The surface that this antibody Fv covered on PTS galactitol transporter subunit IIB, from the Terrabacteria group, consisted of one face of a helix, the glycine-rich loop leading into it, and a neighbouring, largely hydrophobic patch. All structures and outcomes here were predicted by computation, and none came from an assay.

Target: MKTIVVACGGGVATSQTCAVKLADLLEKNGISPSEFRIEAININSMPQYEKVADIYVSICGEGEKEFDLPTFNGVPFITGMGAEEELQKILEEFRK

Starting design: VH: QVQLQESGPGLVKPSETLSLTCTVSGFSVTDYDWHWVRQAPGKGLEWLGVILPTGKAYYNTPFTSRLTISVDTSKNQFSLKLSSVTAADTAVYYCARLDNFGLDHWGQGTLVTVSS VL: EIVLTQSPDFQSVTPKEKVTITCRASQSVDRYLHWYQQKPDQSPKLLIKHASTLESGIPSRFSGSGSGTDFTLTINSLEAEDAATYYCQQSDKGPWTFGQGTKLEIK

The two are predicted to dock like this:
């Protein structure tokens, strides 16, 4: 089971929107709900998750501090623009 | 209680810039995604764009060259500027909040008329 | 861009009857289809989110169903206050789009 953390510099609602969309896309692409957990957080909470998370999905872009985690862009899942391309990168991470 | 209120000039001349502000009360503008939607008289709803709490905005395709959405966190406001307007931009303009799945709060709307 | 086509464009209905409005998407939008009610000179009001979830404060006579490309808004036992224009809207693939609207009038 992989833990995915979705974080934004604003309120949690933006992270929640991304998390729901990503969960749906993973399931549609053959990833069982038992294979992942998604936590939608504010970026200020990210240090608490760094050691337990397997994947970081960033909404705030490159202005955020780097964490020692595979990192992906969350914005396409919010806007619906470019979501398939970013999803494929995340699916490749799951194959590891 | 969440309230959104649009403000700005109701009359704009062709070729000029339409400028509107949405004032948010009851929540911080940094807590949600904020949208602009418009409705030409007698017509349906048209999505214009969204601004995320990060200050980054995303626009409907026809508007990418003319539309700017911005946020002012110190005033708890977000704004719309639409340049080079024509009569086709005459509409009621709404600001709205996204809460996960839908636009759950809307401003009252403000009519902007583009006329000489 | 995803086109949402509503049917019918207009319907005159009798109170207490069941009303069905459909929304067809040109591509799958999964369950990211939402319904709004707009009364004359008012802002749109969210009724149904995520295909079938009733928004807080909306009467239980409203319901939504569907996924993928075909969606239905149902009003069981229409009330006079339900006279309005109804819009579907998708949030699956940007740009976000609305259906053309369905106007309901009461006979």
């Amino acid at each position: 089971m992989k833990t995915i953390v979705v974080a934004c510099g604003g309120g949690v609602a933006t992270s929640q929107t991304c998390a729901v969309k990503l969960a749906d896309l993973l399931e549609k692409n053959g990833i069982s709900p038992s294979e992942f957990r998604i936590e939608a957080i504010n970026i200020n909470s990210m240090p608490q998750y760094e050691k337990v998370a397997d994947i970081y999905v960033s909404i705030c872009g490159e202005g955020e501090k780097e964490f020692d985690l595979p990192t992906f862009n969350g914005v396409p899942f919010i806007t619906g623009m470019g979501a398939e391309e970013e999803l494929q990168k995340i699916l490749e991470e799951f194959r590891k | 209680q969440v309230q959104l209120q649009e403000s700005g000039p109701g009359l704009v001349k062709p070729s000029e810039t339409l400028s509107l502000t949405c004032t948010v009360s009851g929540f911080s503008v940094t807590d949600y995604d904020w949208h602009w939607v418009r409705q030409a008289p007698g017509k349906g709803l048209e999505w214009l764009g969204v601004i995320l709490p990060t200050g980054k905005a995303y626009y409907n395709t026809p508007f990418t060259s003319r539309l700017t959405i911005s946020v002012d966190t110190s005033k708890n406001q977000f704004s719309l500027k639409l340049s080079s307007v024509t009569a086709a931009d005459t509409a009621v303009y709404y600001c709205a909040r996204l809460d996960n799945f839908g636009l759950d709060h809307w401003g009252q709307g403000t009519l902007v008329t583009v006329s000489s | 861009e995803i086109v949402l086509t509503q049917s019918p464009d207009f319907q005159s209905v009798t109170p207490k009857e069941k009303v069905t409005i459909t929304c067809r998407a040109s591509q799958s939008v999964d369950r990211y289809l939402h319904w709004y009610q707009q009364k004359p000179d008012q802002s749109p009001k969210l009724l149904i989110k995520h295909a079938s979830t009733l928004e807080s404060g909306i009467p239980s006579r409203f319901s939504g169903s569907g996924s993928g490309t075909d969606f239905t808004l149902t009003i069981n036992s229409l009330e006079a206050e339900d006279a309005a224009t109804y819009y579907c809207q998708q949030s699956d693939k940007g740009p976000w789009t609305f259906g053309q609207g369905t106007k309901l009038e009461i006979k």

Residues were numbered sequentially along each chain, not by an antibody scheme. Each trial was made on, and compared with, the best design so far, called the template.

Trial 1 made heavy-chain D33L in CDR-H1, where the aspartate lay against target Thr14 and hydrogen-bonded to it. The variant was superior by the score and became the template. Leucine kept the contact without the hydrogen bond, which suggested that this spot suited a nonpolar group better than a partly buried charge.

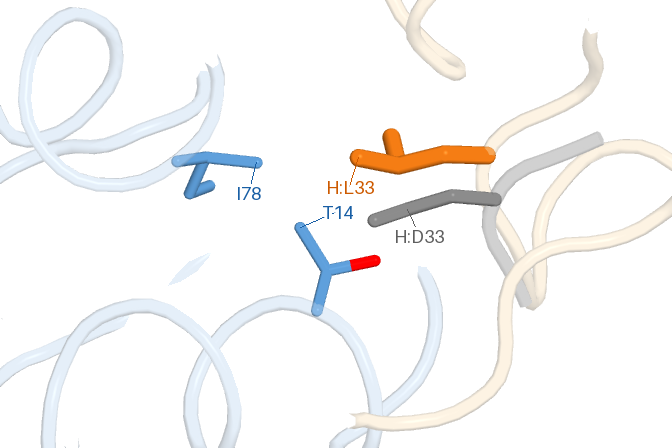
Heavy-chain D33L near target Thr14 and Ile78, with the old side chain gray, the new one orange and target residues blue. Throughout, dashed lines are the polar contacts of just the one model drawn; the description keeps to bonds found in a majority of the models.

Trial 2 paired heavy-chain Y32L with light-chain D92S. The tyrosine had rested on target Ala13, while the CDR-L3 aspartate held target Lys21 through a salt bridge and a backbone hydrogen bond. The pair proved inferior. Leucine only grazed target Gly10 and Thr14, and serine lost both bonds to the lysine; either loss could have been responsible.

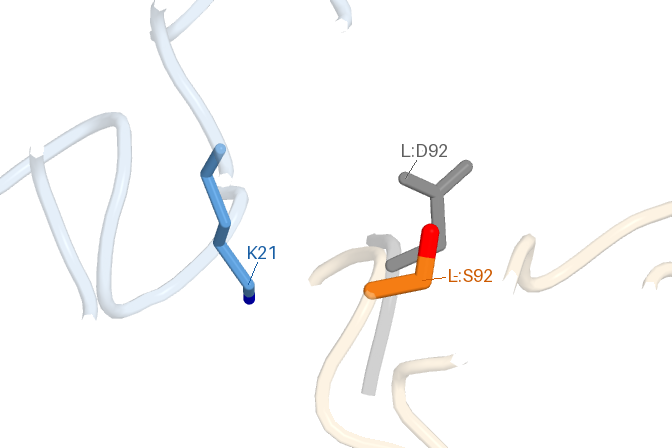
Light-chain D92S beside target Lys21.

In trial 3, light-chain Y32Q replaced a CDR-L1 tyrosine that lay along target Lys21 and hydrogen-bonded to Asp24. By the score, this was inferior. Glutamine kept both contacts, but light-chain Asp92 lost its bonds to target Lys21, and light-chain Lys93 approached the like charge of target Lys28. The ring may have helped organize these charged neighbours.

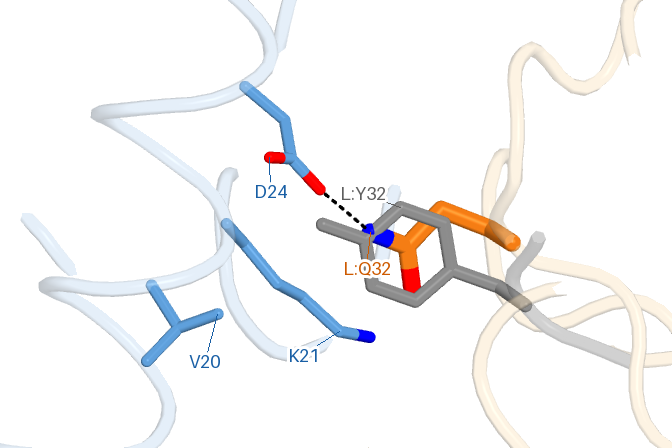
Light-chain Y32Q with target Val20, Lys21 and Asp24.

Trial 4 combined heavy-chain T30S and L52I. The threonine had shared a backbone hydrogen bond with target Gly11, and the CDR-H2 leucine touched target Val75. The result was superior, and both mutations were carried forward. Serine merely brushed target Gly10, whereas isoleucine reached Glu62 as well as Val75. A backbone hydrogen bond to target Thr17 also passed from heavy-chain Asn100 to Phe101. A better fit of the isoleucine was plausible but not isolated.

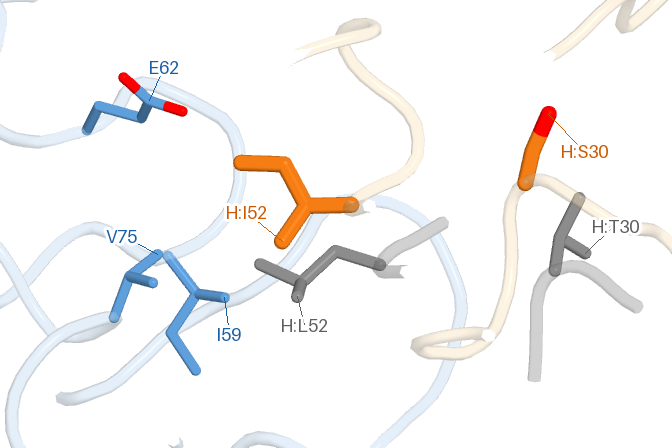
Heavy-chain L52I and T30S with target Ile59, Glu62 and Val75.

Heavy-chain Y58W and light-chain G94M made up trial 5. The CDR-H2 tyrosine had contacted target Val75, and the CDR-L3 glycine was hydrogen-bonded, backbone to backbone, with target Thr79 and Gly80. The variant was far inferior by the score. It could not be placed reliably on the target, so no new contacts could be read.

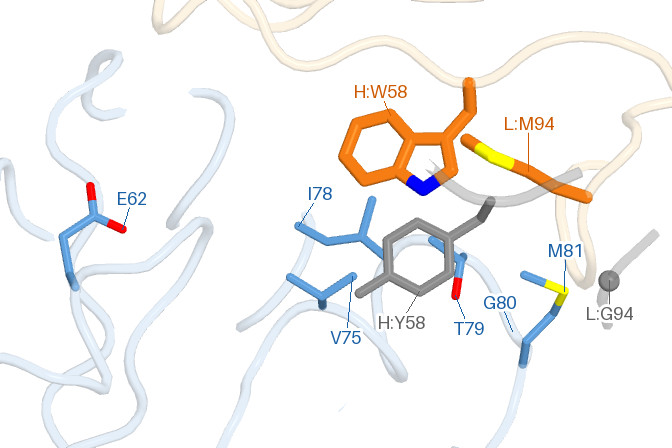
Light-chain G94M and heavy-chain Y58W with target Val75, Thr79, Gly80 and their neighbours.

Trial 6 tested light-chain G94M alone, at the same backbone contact with target Thr79 and Gly80. It too was far inferior, with no dependable model of the complex. This mutation was thus damaging by itself, leaving the effect of heavy-chain Y58W unknown. Probably the close approach of the two backbones needed glycine's small size or conformational freedom.

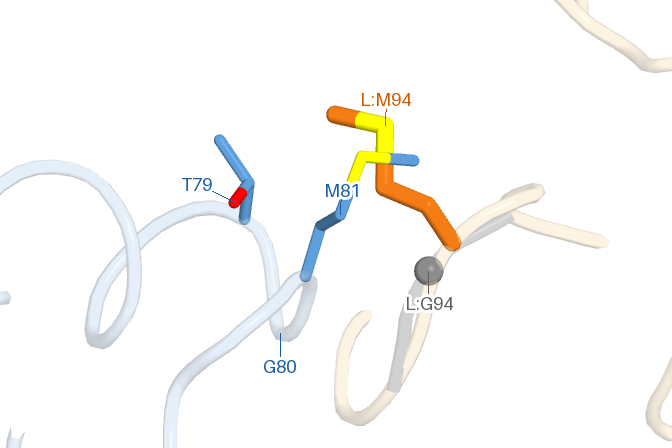
Light-chain G94M beside target Thr79, Gly80 and Met81.

Trial 7 introduced heavy-chain D99M and light-chain W96H. The CDR-H3 aspartate had lightly touched target Ala13 and Thr17, and the CDR-L3 tryptophan hydrogen-bonded to the backbone of target Thr79. The score marked this design as greatly inferior. Methionine settled against target Ala13 and histidine kept the hydrogen bond, but heavy-chain Phe101 lost its bond to target Thr17. These modest shifts did not readily explain so large a drop.

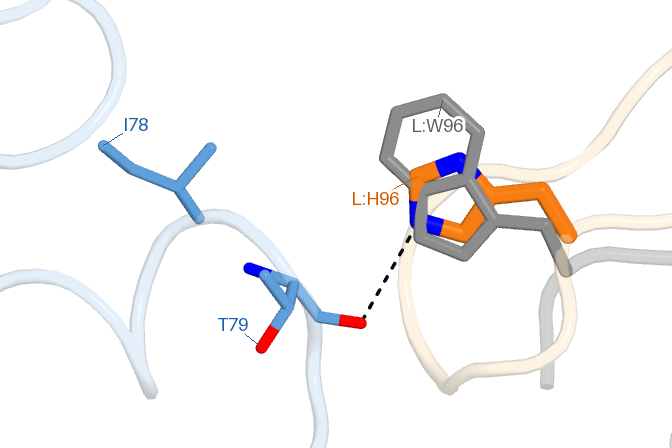
Light-chain W96H with target Ile78 and Thr79.

In trial 8, light-chain P95V changed a CDR-L3 proline that only skimmed target Met81. The outcome was inferior by a wide margin. Valine made fuller contact with the methionine, but light-chain Gly94 lost its backbone bond to target Thr79. Proline had likely held the loop in the shape that this bond required.

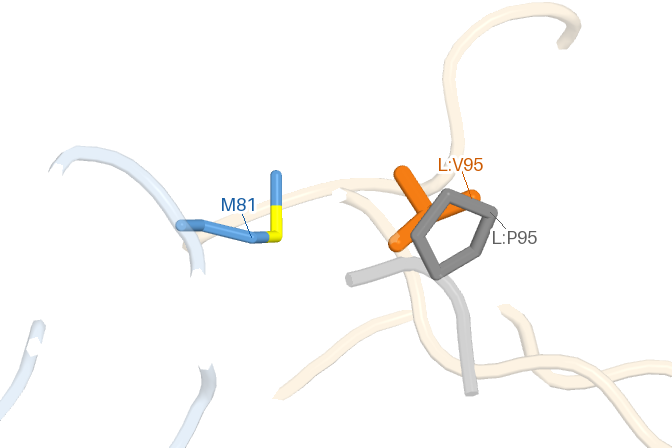
Light-chain P95V next to target Met81.

Trial 9 joined heavy-chain S30M, at a serine just touching target Gly10, with light-chain D30Y, at a CDR-L1 aspartate salt-bridged to target Lys28. The combination was far inferior. Methionine found no lasting partner, while tyrosine leaned on the lysine and hydrogen-bonded to it. Light-chain Asp92 also let go of target Lys21, so lost charge pairing was a likely contributor.

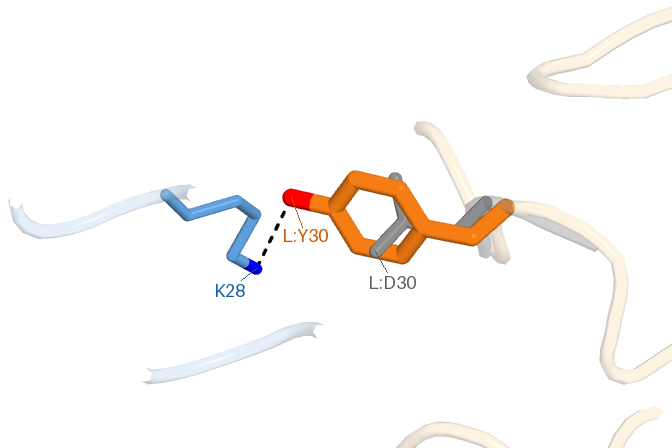
Light-chain D30Y beside target Lys28.

Trial 10 made heavy-chain T54M and light-chain G94Q. The CDR-H2 threonine had sat against target Cys60, and the glycine bonded to the backbone of target Thr79 and Gly80. This variant was greatly inferior by the score and gave no trustworthy pose. Losing the glycine could have sufficed, as in trial 6, though the two mutations were not separated.

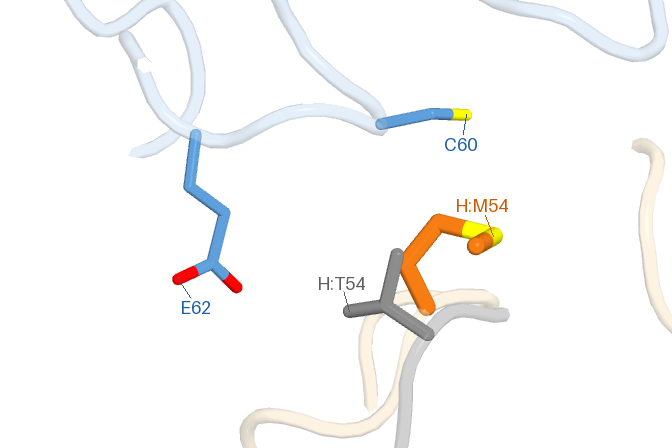
Heavy-chain T54M with target Cys60 and Glu62, the variant laid onto the earlier design's pose.

In trial 11, heavy-chain F101I accompanied light-chain D92N. The CDR-H3 phenylalanine had covered target Thr17 and Val20, with a backbone hydrogen bond to the former, and the aspartate paired with target Lys21. The design came out far inferior. Both new residues made only glancing contact. Light-chain Ser91 gained a backbone bond to the lysine, apparently too little to offset the missing ring and charge.

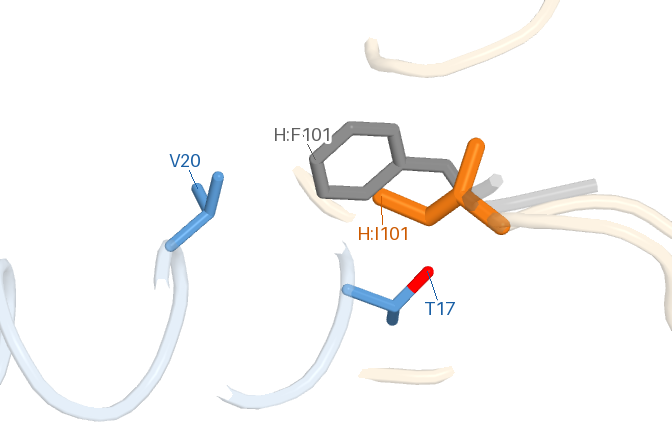
Heavy-chain F101I with target Thr17 and Val20.

Trial 12 was the single mutation light-chain D30W, at the salt bridge to target Lys28. It was inferior by the score. Tryptophan spread over target Asp24 and Lys28, but this exposed, charged site seemed to favor a complementary charge over aromatic surface.

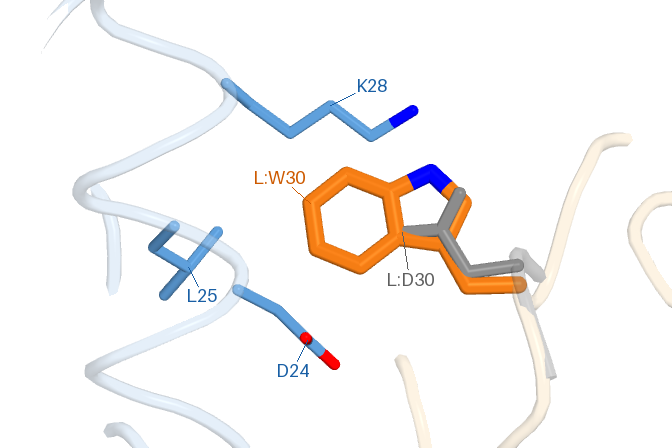
Light-chain D30W with target Asp24, Leu25 and Lys28.

Trial 13 coupled heavy-chain F101L, at the ring over target Thr17 and Val20, with light-chain K93N, at a lysine in marginal contact with target Thr79 and Gly80. A far inferior design resulted. Leucine still touched target Thr17 but lost the backbone bond and the Val20 contact, and light-chain Asp92 lost its bonds to target Lys21. As in trial 11, a smaller side chain may have underfilled the ring's place, though a second mutation again clouded the reading.

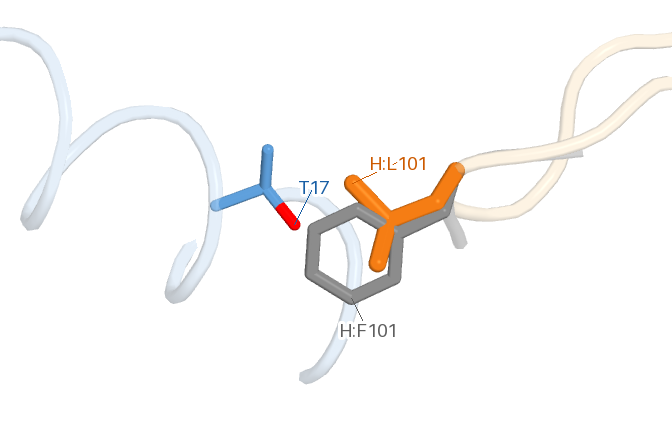
Heavy-chain F101L at target Thr17, with the old binder laid onto the new pose.

Trial 14 made heavy-chain I52L and light-chain Y32F. The isoleucine had touched target Glu62 and Val75, and the tyrosine target Lys21 and Asp24. By the score, the variant was far inferior. Leucine retained only target Val75, while phenylalanine met target Val20 and Lys21 but had no hydroxyl for Asp24. Both lost contacts could have mattered.

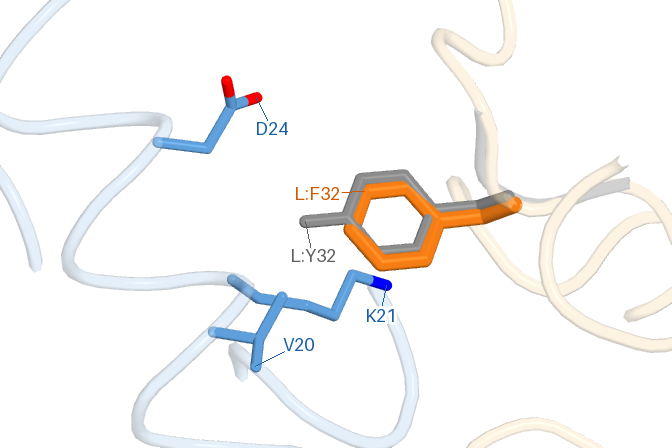
Light-chain Y32F with target Val20, Lys21 and Asp24.

In trial 15, heavy-chain S30D replaced the serine that brushed target Gly10. The variant was about level with the template, which was kept. Aspartate made only faint contact with target Cys60, consistent with a peripheral position.

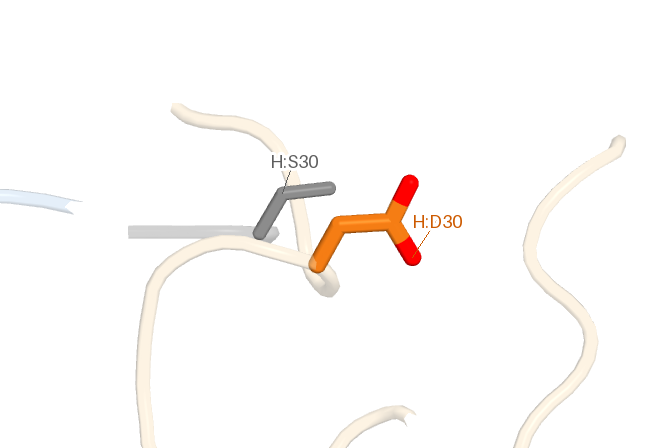
Heavy-chain S30D, with no target residue close enough to be drawn.

Trial 16 brought together heavy-chain Y32G and P53H. The tyrosine by then only grazed target Ala13 and Thr14, and the CDR-H2 proline had no consistent target contact. The pair was superior by the score and became the template. Histidine packed against target Cys60, while glycine stayed just within reach of Thr14. The new contact was a plausible cause, although either mutation might also have let its loop settle differently.

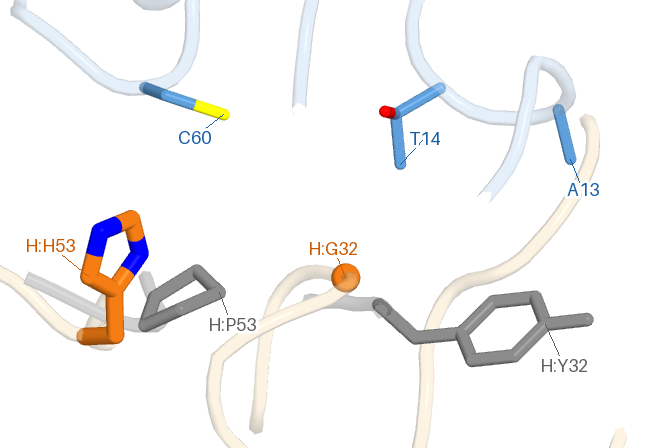
Heavy-chain Y32G and P53H with target Ala13, Thr14 and Cys60.

In trial 17, heavy-chain N100Q lengthened a CDR-H3 side chain that hydrogen-bonded to target Thr17. The result was far inferior. Glutamine reached target Gln16 and made a backbone bond to Thr17, but heavy-chain Phe101 lost its own bond there, and heavy-chain Ile52 and Thr54 lost contacts with target Glu62. The extra methylene appeared to shift the binder well beyond the mutated site.

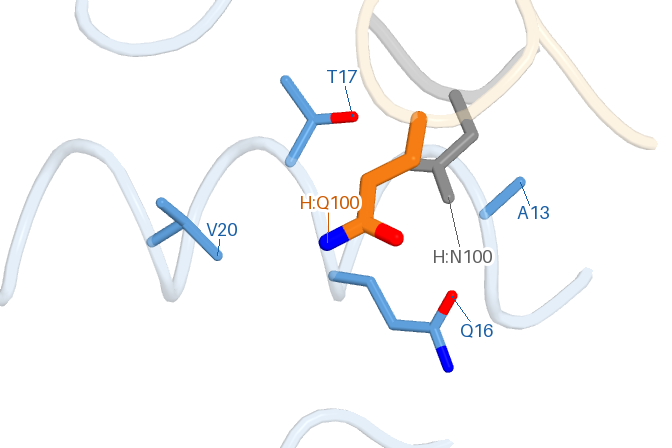
Heavy-chain N100Q with target Ala13, Gln16, Thr17 and Val20.

The best design overall came from trial 16 and carried heavy-chain T30S, Y32G, D33L, L52I and P53H, with the light chain unchanged. It was far superior to the start by the score, and its interface was predicted with confidence.

Final design: VH: QVQLQESGPGLVKPSETLSLTCTVSGFSVSDGLWHWVRQAPGKGLEWLGVIIHTGKAYYNTPFTSRLTISVDTSKNQFSLKLSSVTAADTAVYYCARLDNFGLDHWGQGTLVTVSS VL: EIVLTQSPDFQSVTPKEKVTITCRASQSVDRYLHWYQQKPDQSPKLLIKHASTLESGIPSRFSGSGSGTDFTLTINSLEAEDAATYYCQQSDKGPWTFGQGTKLEIK

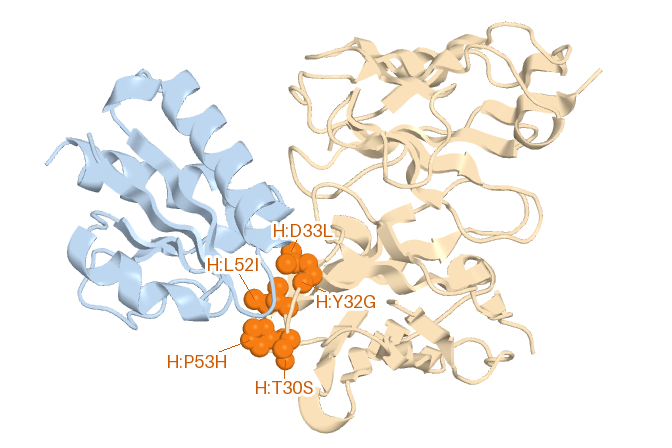
The whole final complex, with the target pale blue, the binder pale orange and the side chains that differ from the start as orange spheres.

Along the target helix, the predictions favored matched polar partners and aromatic rings: heavy-chain Asn100 and Phe101 at target Thr17 and Val20, light-chain Tyr32 at target Lys21 and Asp24, and light-chain Asp92 and Asp30 opposite target Lys21 and Lys28. Beside target Thr79 and Gly80, they favored a close backbone pairing through light-chain Gly94, with Pro95 and Trp96 alongside. Across the neighbouring patch, the preferred design set heavy-chain Leu33 against target Ile78, heavy-chain Ile52 and Tyr58 against target Val75, and heavy-chain His53 against target Cys60, with small residues accepted at heavy-chain positions 30 and 32.

The predictions argued most clearly against a bulky residue at light-chain 94, replacing light-chain Pro95 and lengthening heavy-chain Asn100. They also disfavored trading light-chain Asp30 for an aromatic residue or removing the ring of light-chain Tyr32. Shrinking heavy-chain Phe101 and neutralizing light-chain Asp92 looked unfavorable too, though each was tested only alongside another mutation.